Client: Here is the target, a PRD domain-containing protein from Ligilactobacillus acidipiscis: MDSLYLIEKRTGIRLPKSELTFLTYHYVDAQNNSEGTIQSAKLAELTNRAIEIVQYHYQLILDQNSANYVRFVTHLRFFILRQLHQGSEEVPKVDPQLLAIVKENYKKAFQGAQKVGKMLIEIMGCQVSEEELFYLTLHIDRVTRRQ

And here is the starting design, a 94-residue minibinder: SSEEEKEKRKKHIKKLLKILKNKYGKIEKKIEKIEKRLKRVEELEEEEEDEEKKEEIIKIEILVLFLLLKTQYKLSQVWDKIEVAELALSLLNQ

Here is the predicted structure of the unmutated complex.
Amino acid sequence: MDSLYLIEKRTGIRLPKSELTFLTYHYVDAQNNSEGTIQSAKLAELTNRAIEIVQYHYQLILDQNSANYVRFVTHLRFFILRQLHQGSEEVPKVDPQLLAIVKENYKKAFQGAQKVGKMLIEIMGCQVSEEELFYLTLHIDRVTRRQ
Amino acid sequence: SSEEEKEKRKKHIKKLLKILKNKYGKIEKKIEKIEKRLKRVEELEEEEEDEEKKEEIIKIEILVLFLLLKTQYKLSQVWDKIEVAELALSLLNQ
């Protein structure tokens, strides 16, 4: 409780409720160690940067009220969290044939995923697996798809 | 034979898809229930004038929001499994 209030007071910014929830969860958990607090702030920053990369890549503003947006941002948060912990949780392996199909059939979304991955590599020095790019591509395609 | 093995894999994937889609629907219903509870807690917070009681309601609100986030992530994981299964089936239909 006090953590949410402090974040809003210190920043002077009213954040979306879903973002405040995610930060509150990690901030409360982090009160038991200082590393968690640093990771929570970094997670929020990197999530926002990833959203901006996708929006710029597609030249559009994502609909924050859509179910696909909620799913995309939720995936982004856990994807980035895994990179902050240097892949402590593994994503399911993907058949190379499926990877090739995604690269070919979802080209624009795959390029968007690569840009997000590049940003994380440059900022954190992490490694972003082909499997992570595969799942990120599916989510980017869905959140940006017309129809 | 290769064709028989292919048809056997298709049958397994279709069965898996049915199970996963059912699980997806159950989690969606759970999210709807959590969202209703959240709305109720938000209304109680807004109506409460006692600052000490309001702080207790806000603590409950944070717990419900946390549950909502975890449940949405579980839904996302099931959705990813459905997508992988559908892509695998598409390959076998080529």

What does the site look like?

Consultant: It is mostly helical. The binder's second helix lays Leu69 and Tyr73 against target Phe22 and Phe78, and Val84, Leu87 and Leu91 along target Phe134, Tyr135 and Ile101. Between these hydrophobic patches, binder Trp79, Asp80 and Glu83 face target Arg71, His139 and Arg142. From the first helix, Tyr24 hydrogen-bonds to target Arg71.

All the structures and outcomes here are computed, not measured. Each mutant is compared with the template, the best design up to that point.

Client: Does swapping leucine 75 to alanine and valine 84 to glutamine improve the binder's affinity?

Consultant: No, predicted affinity drops, so the starting design remains the template. Binder Leu75 has no consistent target contact, while Val84 rests on target Phe134 and Tyr135. The mutant cannot be placed reliably on the target. A polar glutamine may suit that aromatic patch poorly, or alanine may loosen the binder's own packing.

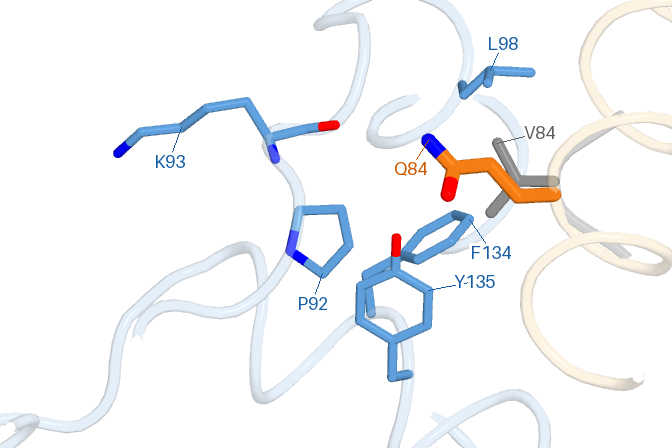
Valine 84 to glutamine, overlaid on the earlier pose, with the old side chain gray, the new one orange, and target residues including Phe134 and Tyr135 blue. Here and below, any dashes link polar atoms that lie close in one sampled model; the text goes by what most predictions agree on, which may be fewer bonds.

Client: Would you label tryptophan 79 to glutamate a gain, a loss or neutral for binding?

Consultant: A predicted gain, and this mutant becomes the template. The tryptophan lies against target Arg71, His139 and Arg142. With the binder shifted, glutamate forms salt bridges to both arginines. In this setting, pairing with their positive charges seems to repay the loss of the large ring.

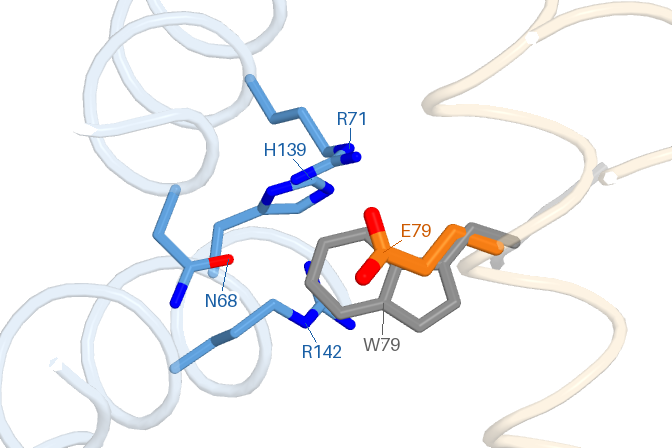
Tryptophan 79 to glutamate, beside target Arg71, His139 and Arg142.

Client: Is glutamate 28 to methionine expected to enhance or reduce affinity?

Consultant: It is expected to reduce it, so Glu28 stays. Either side chain, on the binder's first helix, only grazes target Arg71. The binder shifts, but the contacts leave the loss unexplained.

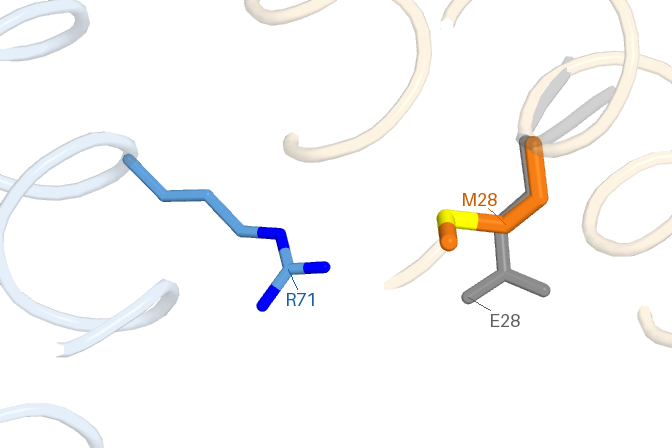
Glutamate 28 to methionine, near target Arg71.

Client: Is the tyrosine 73 to leucine mutant a poorer binder than the template?

Consultant: Yes, it is predicted to be poorer and is dropped. Tyrosine touches target Thr74 and Phe78 and hydrogen-bonds to target Arg82. In a shifted pose, leucine keeps only Phe78, probably because it is shorter and has no polar tip.

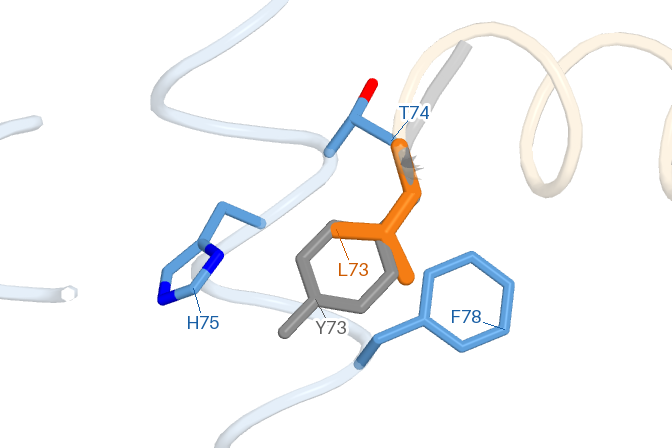
Tyrosine 73 to leucine, with target Thr74, His75 and Phe78.

Client: What happens to binding with tyrosine 73 to phenylalanine plus aspartate 80 to tyrosine?

Consultant: Predicted binding is about unchanged, and the template stays. Phe73 trades the tyrosine's contacts for target His75. Tyr80 keeps aspartate's hydrogen bond to target His139, leaving target Tyr135 for Leu138 and Arg142. As the binder moves, its first helix picks up target Asp95 and Gln97, while its Tyr24 and Glu79 lose their bonds to target Arg71. These changes may cancel out.

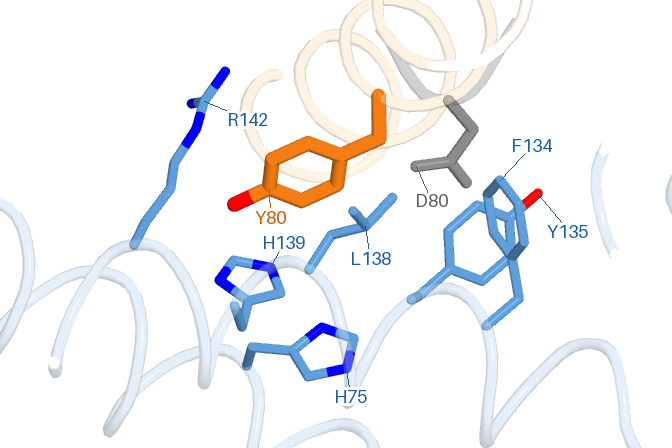
Aspartate 80 to tyrosine, among target Tyr135, Leu138, His139 and Arg142.

Client: Could glutamate 83 to leucine weaken the interaction?

Consultant: Unlikely; it is predicted to strengthen it greatly, making this the new template. Glutamate offers a salt bridge to target Arg142, whereas leucine nestles against target Leu138, His139 and Arg142. The binder also resettles, bringing its Leu69, Gln72 and Tyr73 onto target Leu23, Phe78 and Phe22, respectively. Despite the arginine's charge, this spot appears to prefer hydrophobic packing.

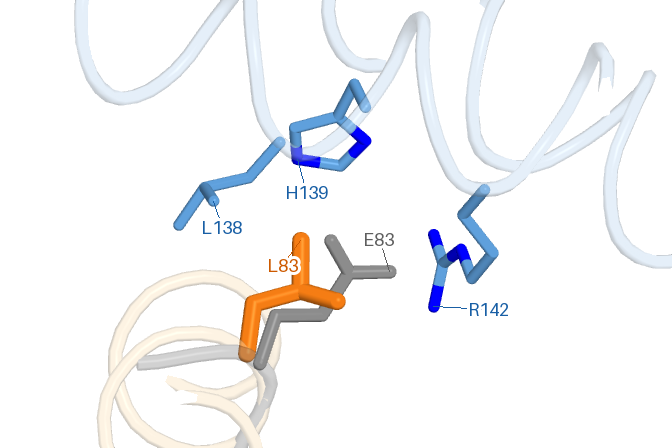
Glutamate 83 to leucine, beside target Leu138, His139 and Arg142.

Client: Does tyrosine 73 to glutamate improve affinity?

Consultant: No, modelled affinity drops, and the template holds. Tyr73 now spans target Phe22, Phe78 and Glu89, of which glutamate keeps only Phe78. Binder Leu69 slides from target Leu23 to Phe22, and binder Ser76 leaves target Phe78. Lost packing is a likely cause, perhaps with repulsion from Glu89.

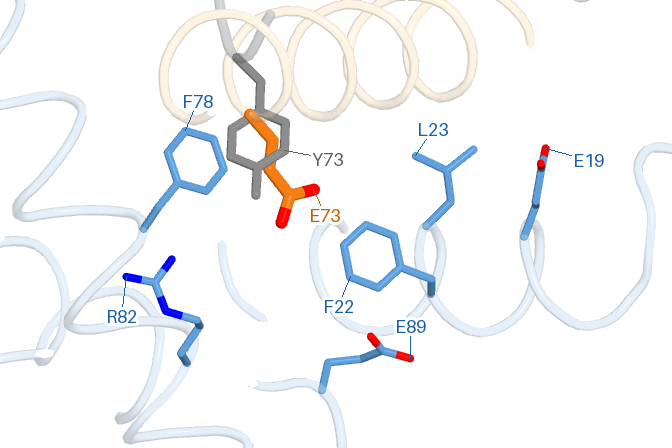
Tyrosine 73 to glutamate, with target Phe22, Phe78 and Glu89.

Client: Is tyrosine 73 to glycine a gain, a loss or neutral?

Consultant: A predicted loss, so it is set aside. With no side chain, glycine hardly reaches target Phe78 and gives up tyrosine's other partners. Binder Gln77 finds a hydrogen bond to target Glu89, but binder Leu69 and Ser76 come off target Leu23 and Phe78. Glycine's flexibility may also unsettle the helix.

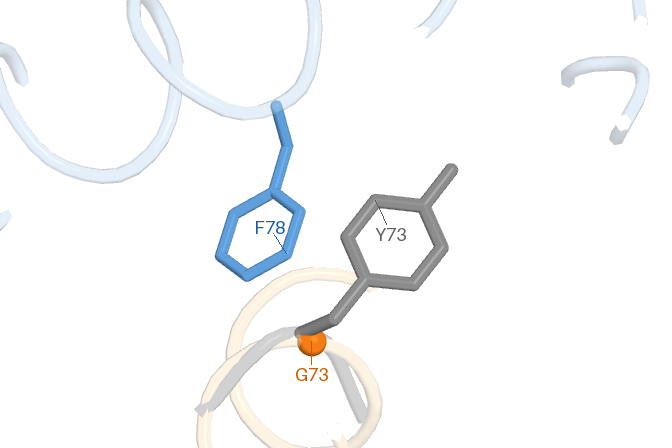
Tyrosine 73 to glycine, near target Phe78.

Client: Should I expect serine 76 to tyrosine to enhance or reduce affinity?

Consultant: Expect a large reduction; Ser76 stays. Serine sits against target Phe78. Tyrosine adds target His75 and Arg82, with a hydrogen bond to the latter, but the binder shifts and its Tyr73 loses target Phe22. My inference is that the bulky ring disturbs the wider fit, whatever it gains locally.

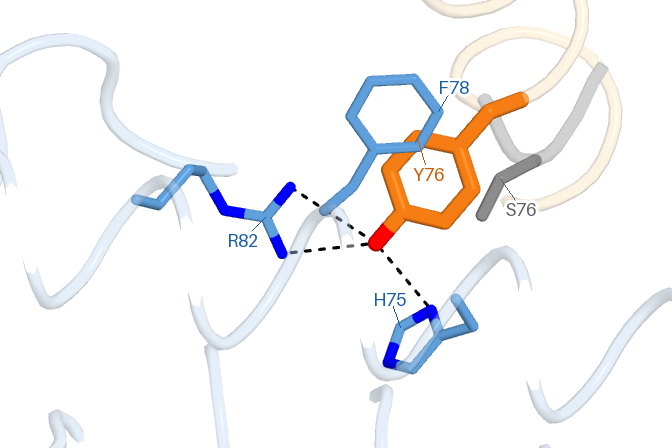
Serine 76 to tyrosine, with target His75, Phe78 and Arg82.

Client: Does leucine 69 to threonine, with aspartate 80 to isoleucine, make a poorer binder?

Consultant: Yes, a far poorer one in the prediction, and neither swap is kept. Leu69 fits against target Leu23 and Phe78, while the smaller threonine only brushes target Thr74 and Phe78. Ile80 touches target Tyr135, Leu138 and His139 but cannot make aspartate's hydrogen bond to that histidine. Binder Tyr24, Tyr73 and Ser76 lose contacts too. Either swap could be responsible.

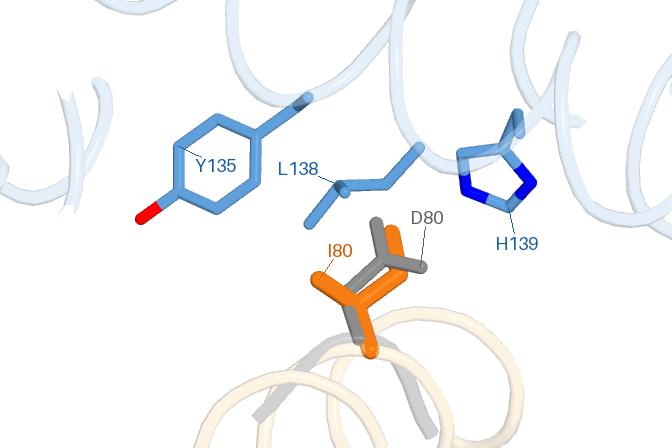
Aspartate 80 to isoleucine, beside target Tyr135, Leu138 and His139.

Client: What consequence do glutamate 56 to aspartate and leucine 87 to isoleucine have together?

Consultant: Predicted binding becomes weaker, so the template stands. Binder position 56 has no lasting target contact either way. Leu87 sits among target Leu98, Tyr106, Phe134 and Leu138, and isoleucine retains only Tyr106 and Leu138. Binder Val84 also loses target Tyr135, though binder Tyr73 gains a hydrogen bond to target Glu89. Isoleucine's branching near the backbone may fit less well, but its effect is not isolated.

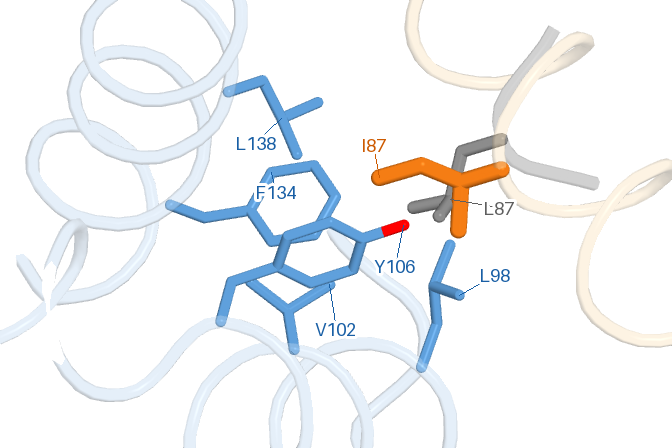
Leucine 87 to isoleucine, among target Leu98, Tyr106, Phe134 and Leu138.

Client: Could tyrosine 73 to phenylalanine plus leucine 83 to glutamate weaken the interaction?

Consultant: Yes, weakening is predicted, and both are dropped. The binder takes a different pose, with Phe73 on target His75, Phe78 and Arg82, away from Phe22 and Glu89. Glu83 exchanges leucine's packing for the salt bridge to target Arg142. Undoing that earlier gain plausibly hurts, though the missing tyrosine hydroxyl may contribute.

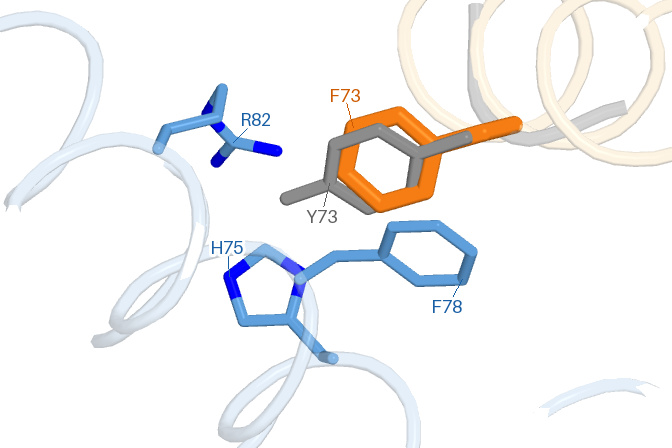
Tyrosine 73 to phenylalanine, with target His75, Phe78 and Arg82.

Client: Does affinity improve with tyrosine 73 to histidine and aspartate 80 to glutamate?

Consultant: No, computed affinity falls sharply, leaving the template as it is. Of tyrosine's partners, His73 keeps only target Phe78. Glu80 preserves aspartate's contacts with target Tyr135 and His139. The shifted binder gains polar links to target Arg71 and His75, but its Leu69 and Ser76 lose target Leu23 and Phe78. The smaller ring, the longer acid or both may disturb that packing.

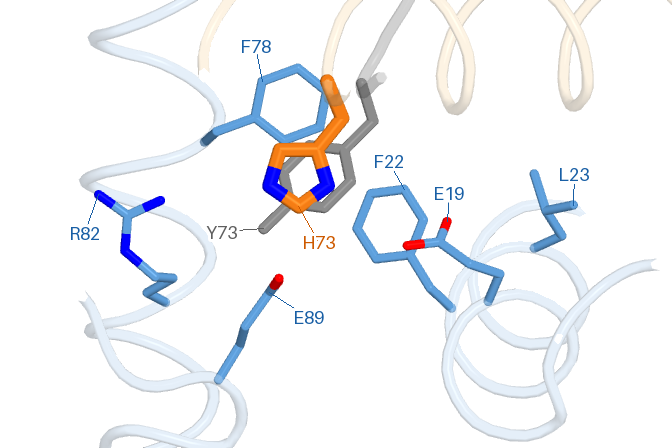
Tyrosine 73 to histidine, with target Phe22, Phe78 and Glu89.

Client: How would you label glutamate 79 to tryptophan with aspartate 80 to asparagine: gain, loss or neutral?

Consultant: A predicted gain, and both swaps enter the template. Trp79 leans on target Arg71, giving up glutamate's salt bridges to it and to target Arg142, which now pairs with binder Glu86. Asn80 keeps target Tyr135 and His139 and adds a hydrogen bond to target His75. Binder Tyr73 also bonds to target Glu89.

An amide can both donate and accept hydrogen bonds, which may suit the two histidines. Still, the swaps come together, so neither gets sole credit, even though glutamate is favored at 79 in the starting background.

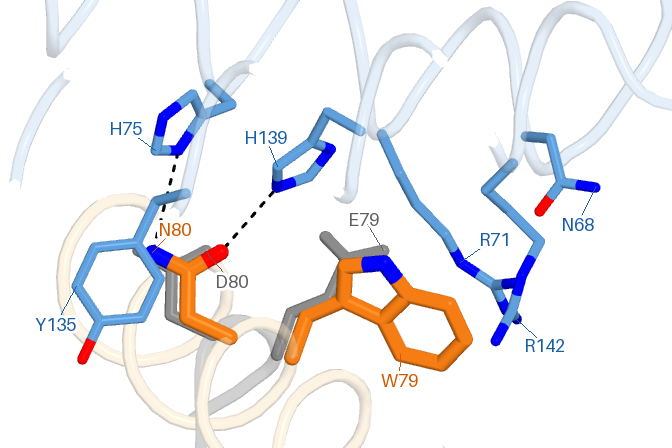
Glutamate 79 to tryptophan and aspartate 80 to asparagine, with target Arg71, His75, Tyr135, His139 and Arg142.

Client: Is glutamate 86 to leucine expected to enhance or reduce affinity?

Consultant: It is expected to do neither, so Glu86 stays. Leucine loses the salt bridge and only skims target Arg142, and binder Phe66 leaves target Tyr27. That bridge seems dispensable, perhaps because water competes for the charges.

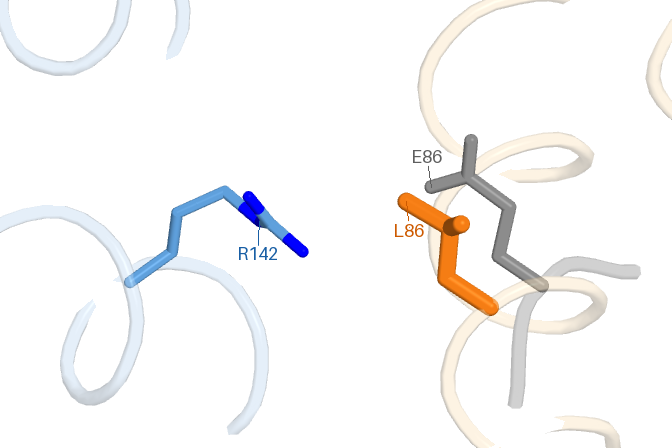
Glutamate 86 to leucine, near target Arg142.

Client: Is the glutamate 56 to arginine mutant a poorer binder than the template?

Consultant: No, it is predicted to be equivalent and is not adopted. Neither side chain engages the target consistently, which probably explains why reversing the charge matters so little.

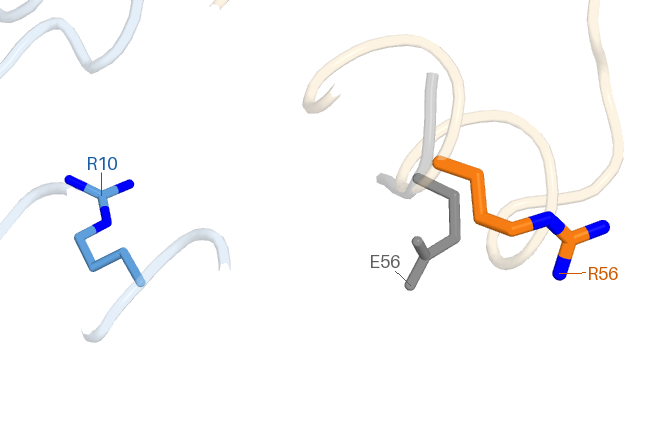
Glutamate 56 to arginine, with target Arg10.

Client: What does lysine 70 to glutamate do to binding?

Consultant: Predicted binding is essentially unchanged, so Lys70 remains. Its salt bridge to target Glu19 gives way to glutamate resting on target Leu20. Binder Leu65 and Phe66 pick up target Thr24, Pro16 and Thr21, while contacts with target His26 and Tyr27 disappear. It looks like an even trade.

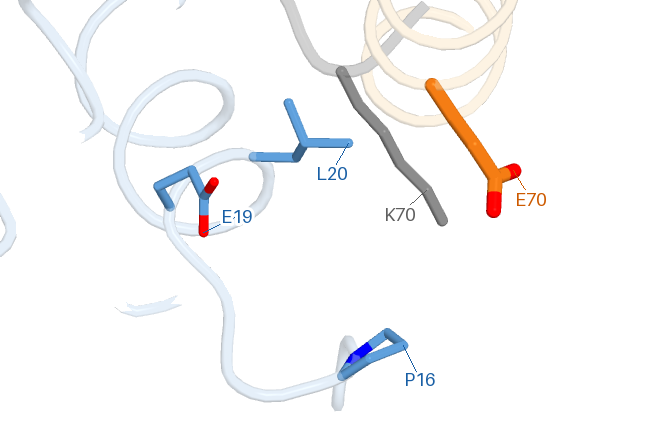
Lysine 70 to glutamate, beside target Pro16, Glu19 and Leu20.

Client: Could phenylalanine 66 to glutamate with tyrosine 73 to lysine weaken the interaction?

Consultant: Unlikely; it is predicted to stay similar, and the template is kept. Glu66 abandons phenylalanine's contacts with target Ile7, Leu23 and Tyr27, and neighboring packing loosens as the binder shifts. Lys73 loses target Phe22 but lies along Phe78 and forms a salt bridge to target Glu89. That may compensate, though the contacts don't fully explain why so much lost packing is tolerated.

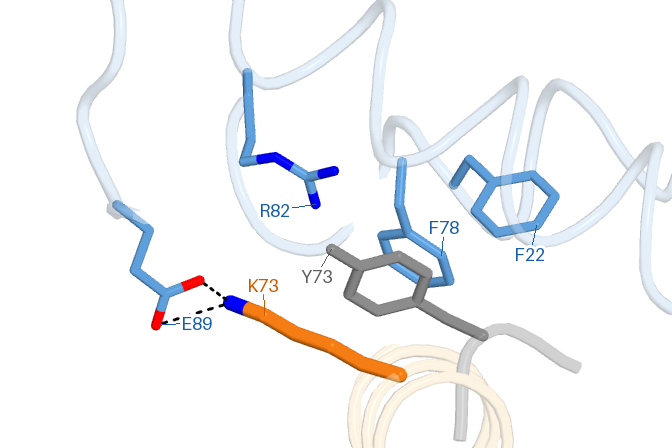
Tyrosine 73 to lysine, with target Phe22, Phe78 and Glu89.

Client: Which design comes out best overall?

Consultant: The current template: SSEEEKEKRKKHIKKLLKILKNKYGKIEKKIEKIEKRLKRVEELEEEEEDEEKKEEIIKIEILVLFLLLKTQYKLSQVWNKILVAELALSLLNQ

It differs from the start by aspartate 80 to asparagine and glutamate 83 to leucine, since position 79 is tryptophan again. It is predicted to bind far better than the starting design, with a confidently modelled interface.

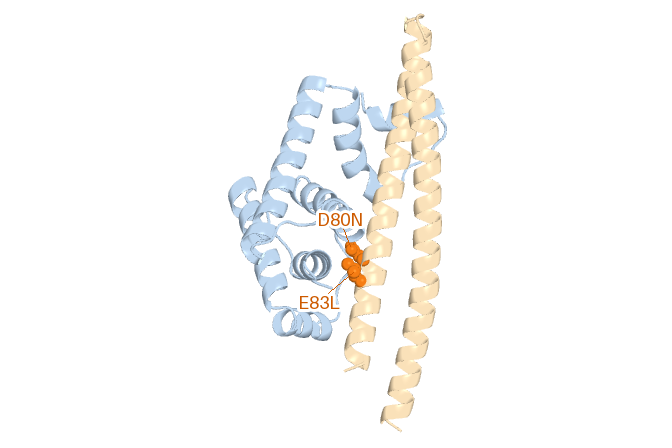
The whole final complex, with the target pale blue, the binder pale orange, and the side chains that differ from the start as orange spheres.

Client: So what does this target want from a binder?

Consultant: The predictions favor a helix with hydrophobic patches flanking a polar center. The clearest preference is leucine over glutamate at binder position 83, against target Leu138 and His139. Binder Val84 and Leu87 extend that surface across target Phe134, and binder Leu69 covers target Leu23 and Phe78, though evidence for those three comes from paired swaps.

In the center, the favored combination is binder Trp79 on target Arg71 with binder Asn80 bridging target His75 and His139. Binder position 73 seems to want a long side chain that covers target Phe78 and offers a compatible polar tip to target Glu89, such as tyrosine or possibly lysine. Binder positions 56, 70 and 86 tolerate the single swaps tried.

The predictions argue against a bulky ring in place of the binder's small Ser76, against leucine, glutamate or glycine at 73, and against methionine at 28. They favor preserving the fit of the whole helix over adding contacts at any one residue.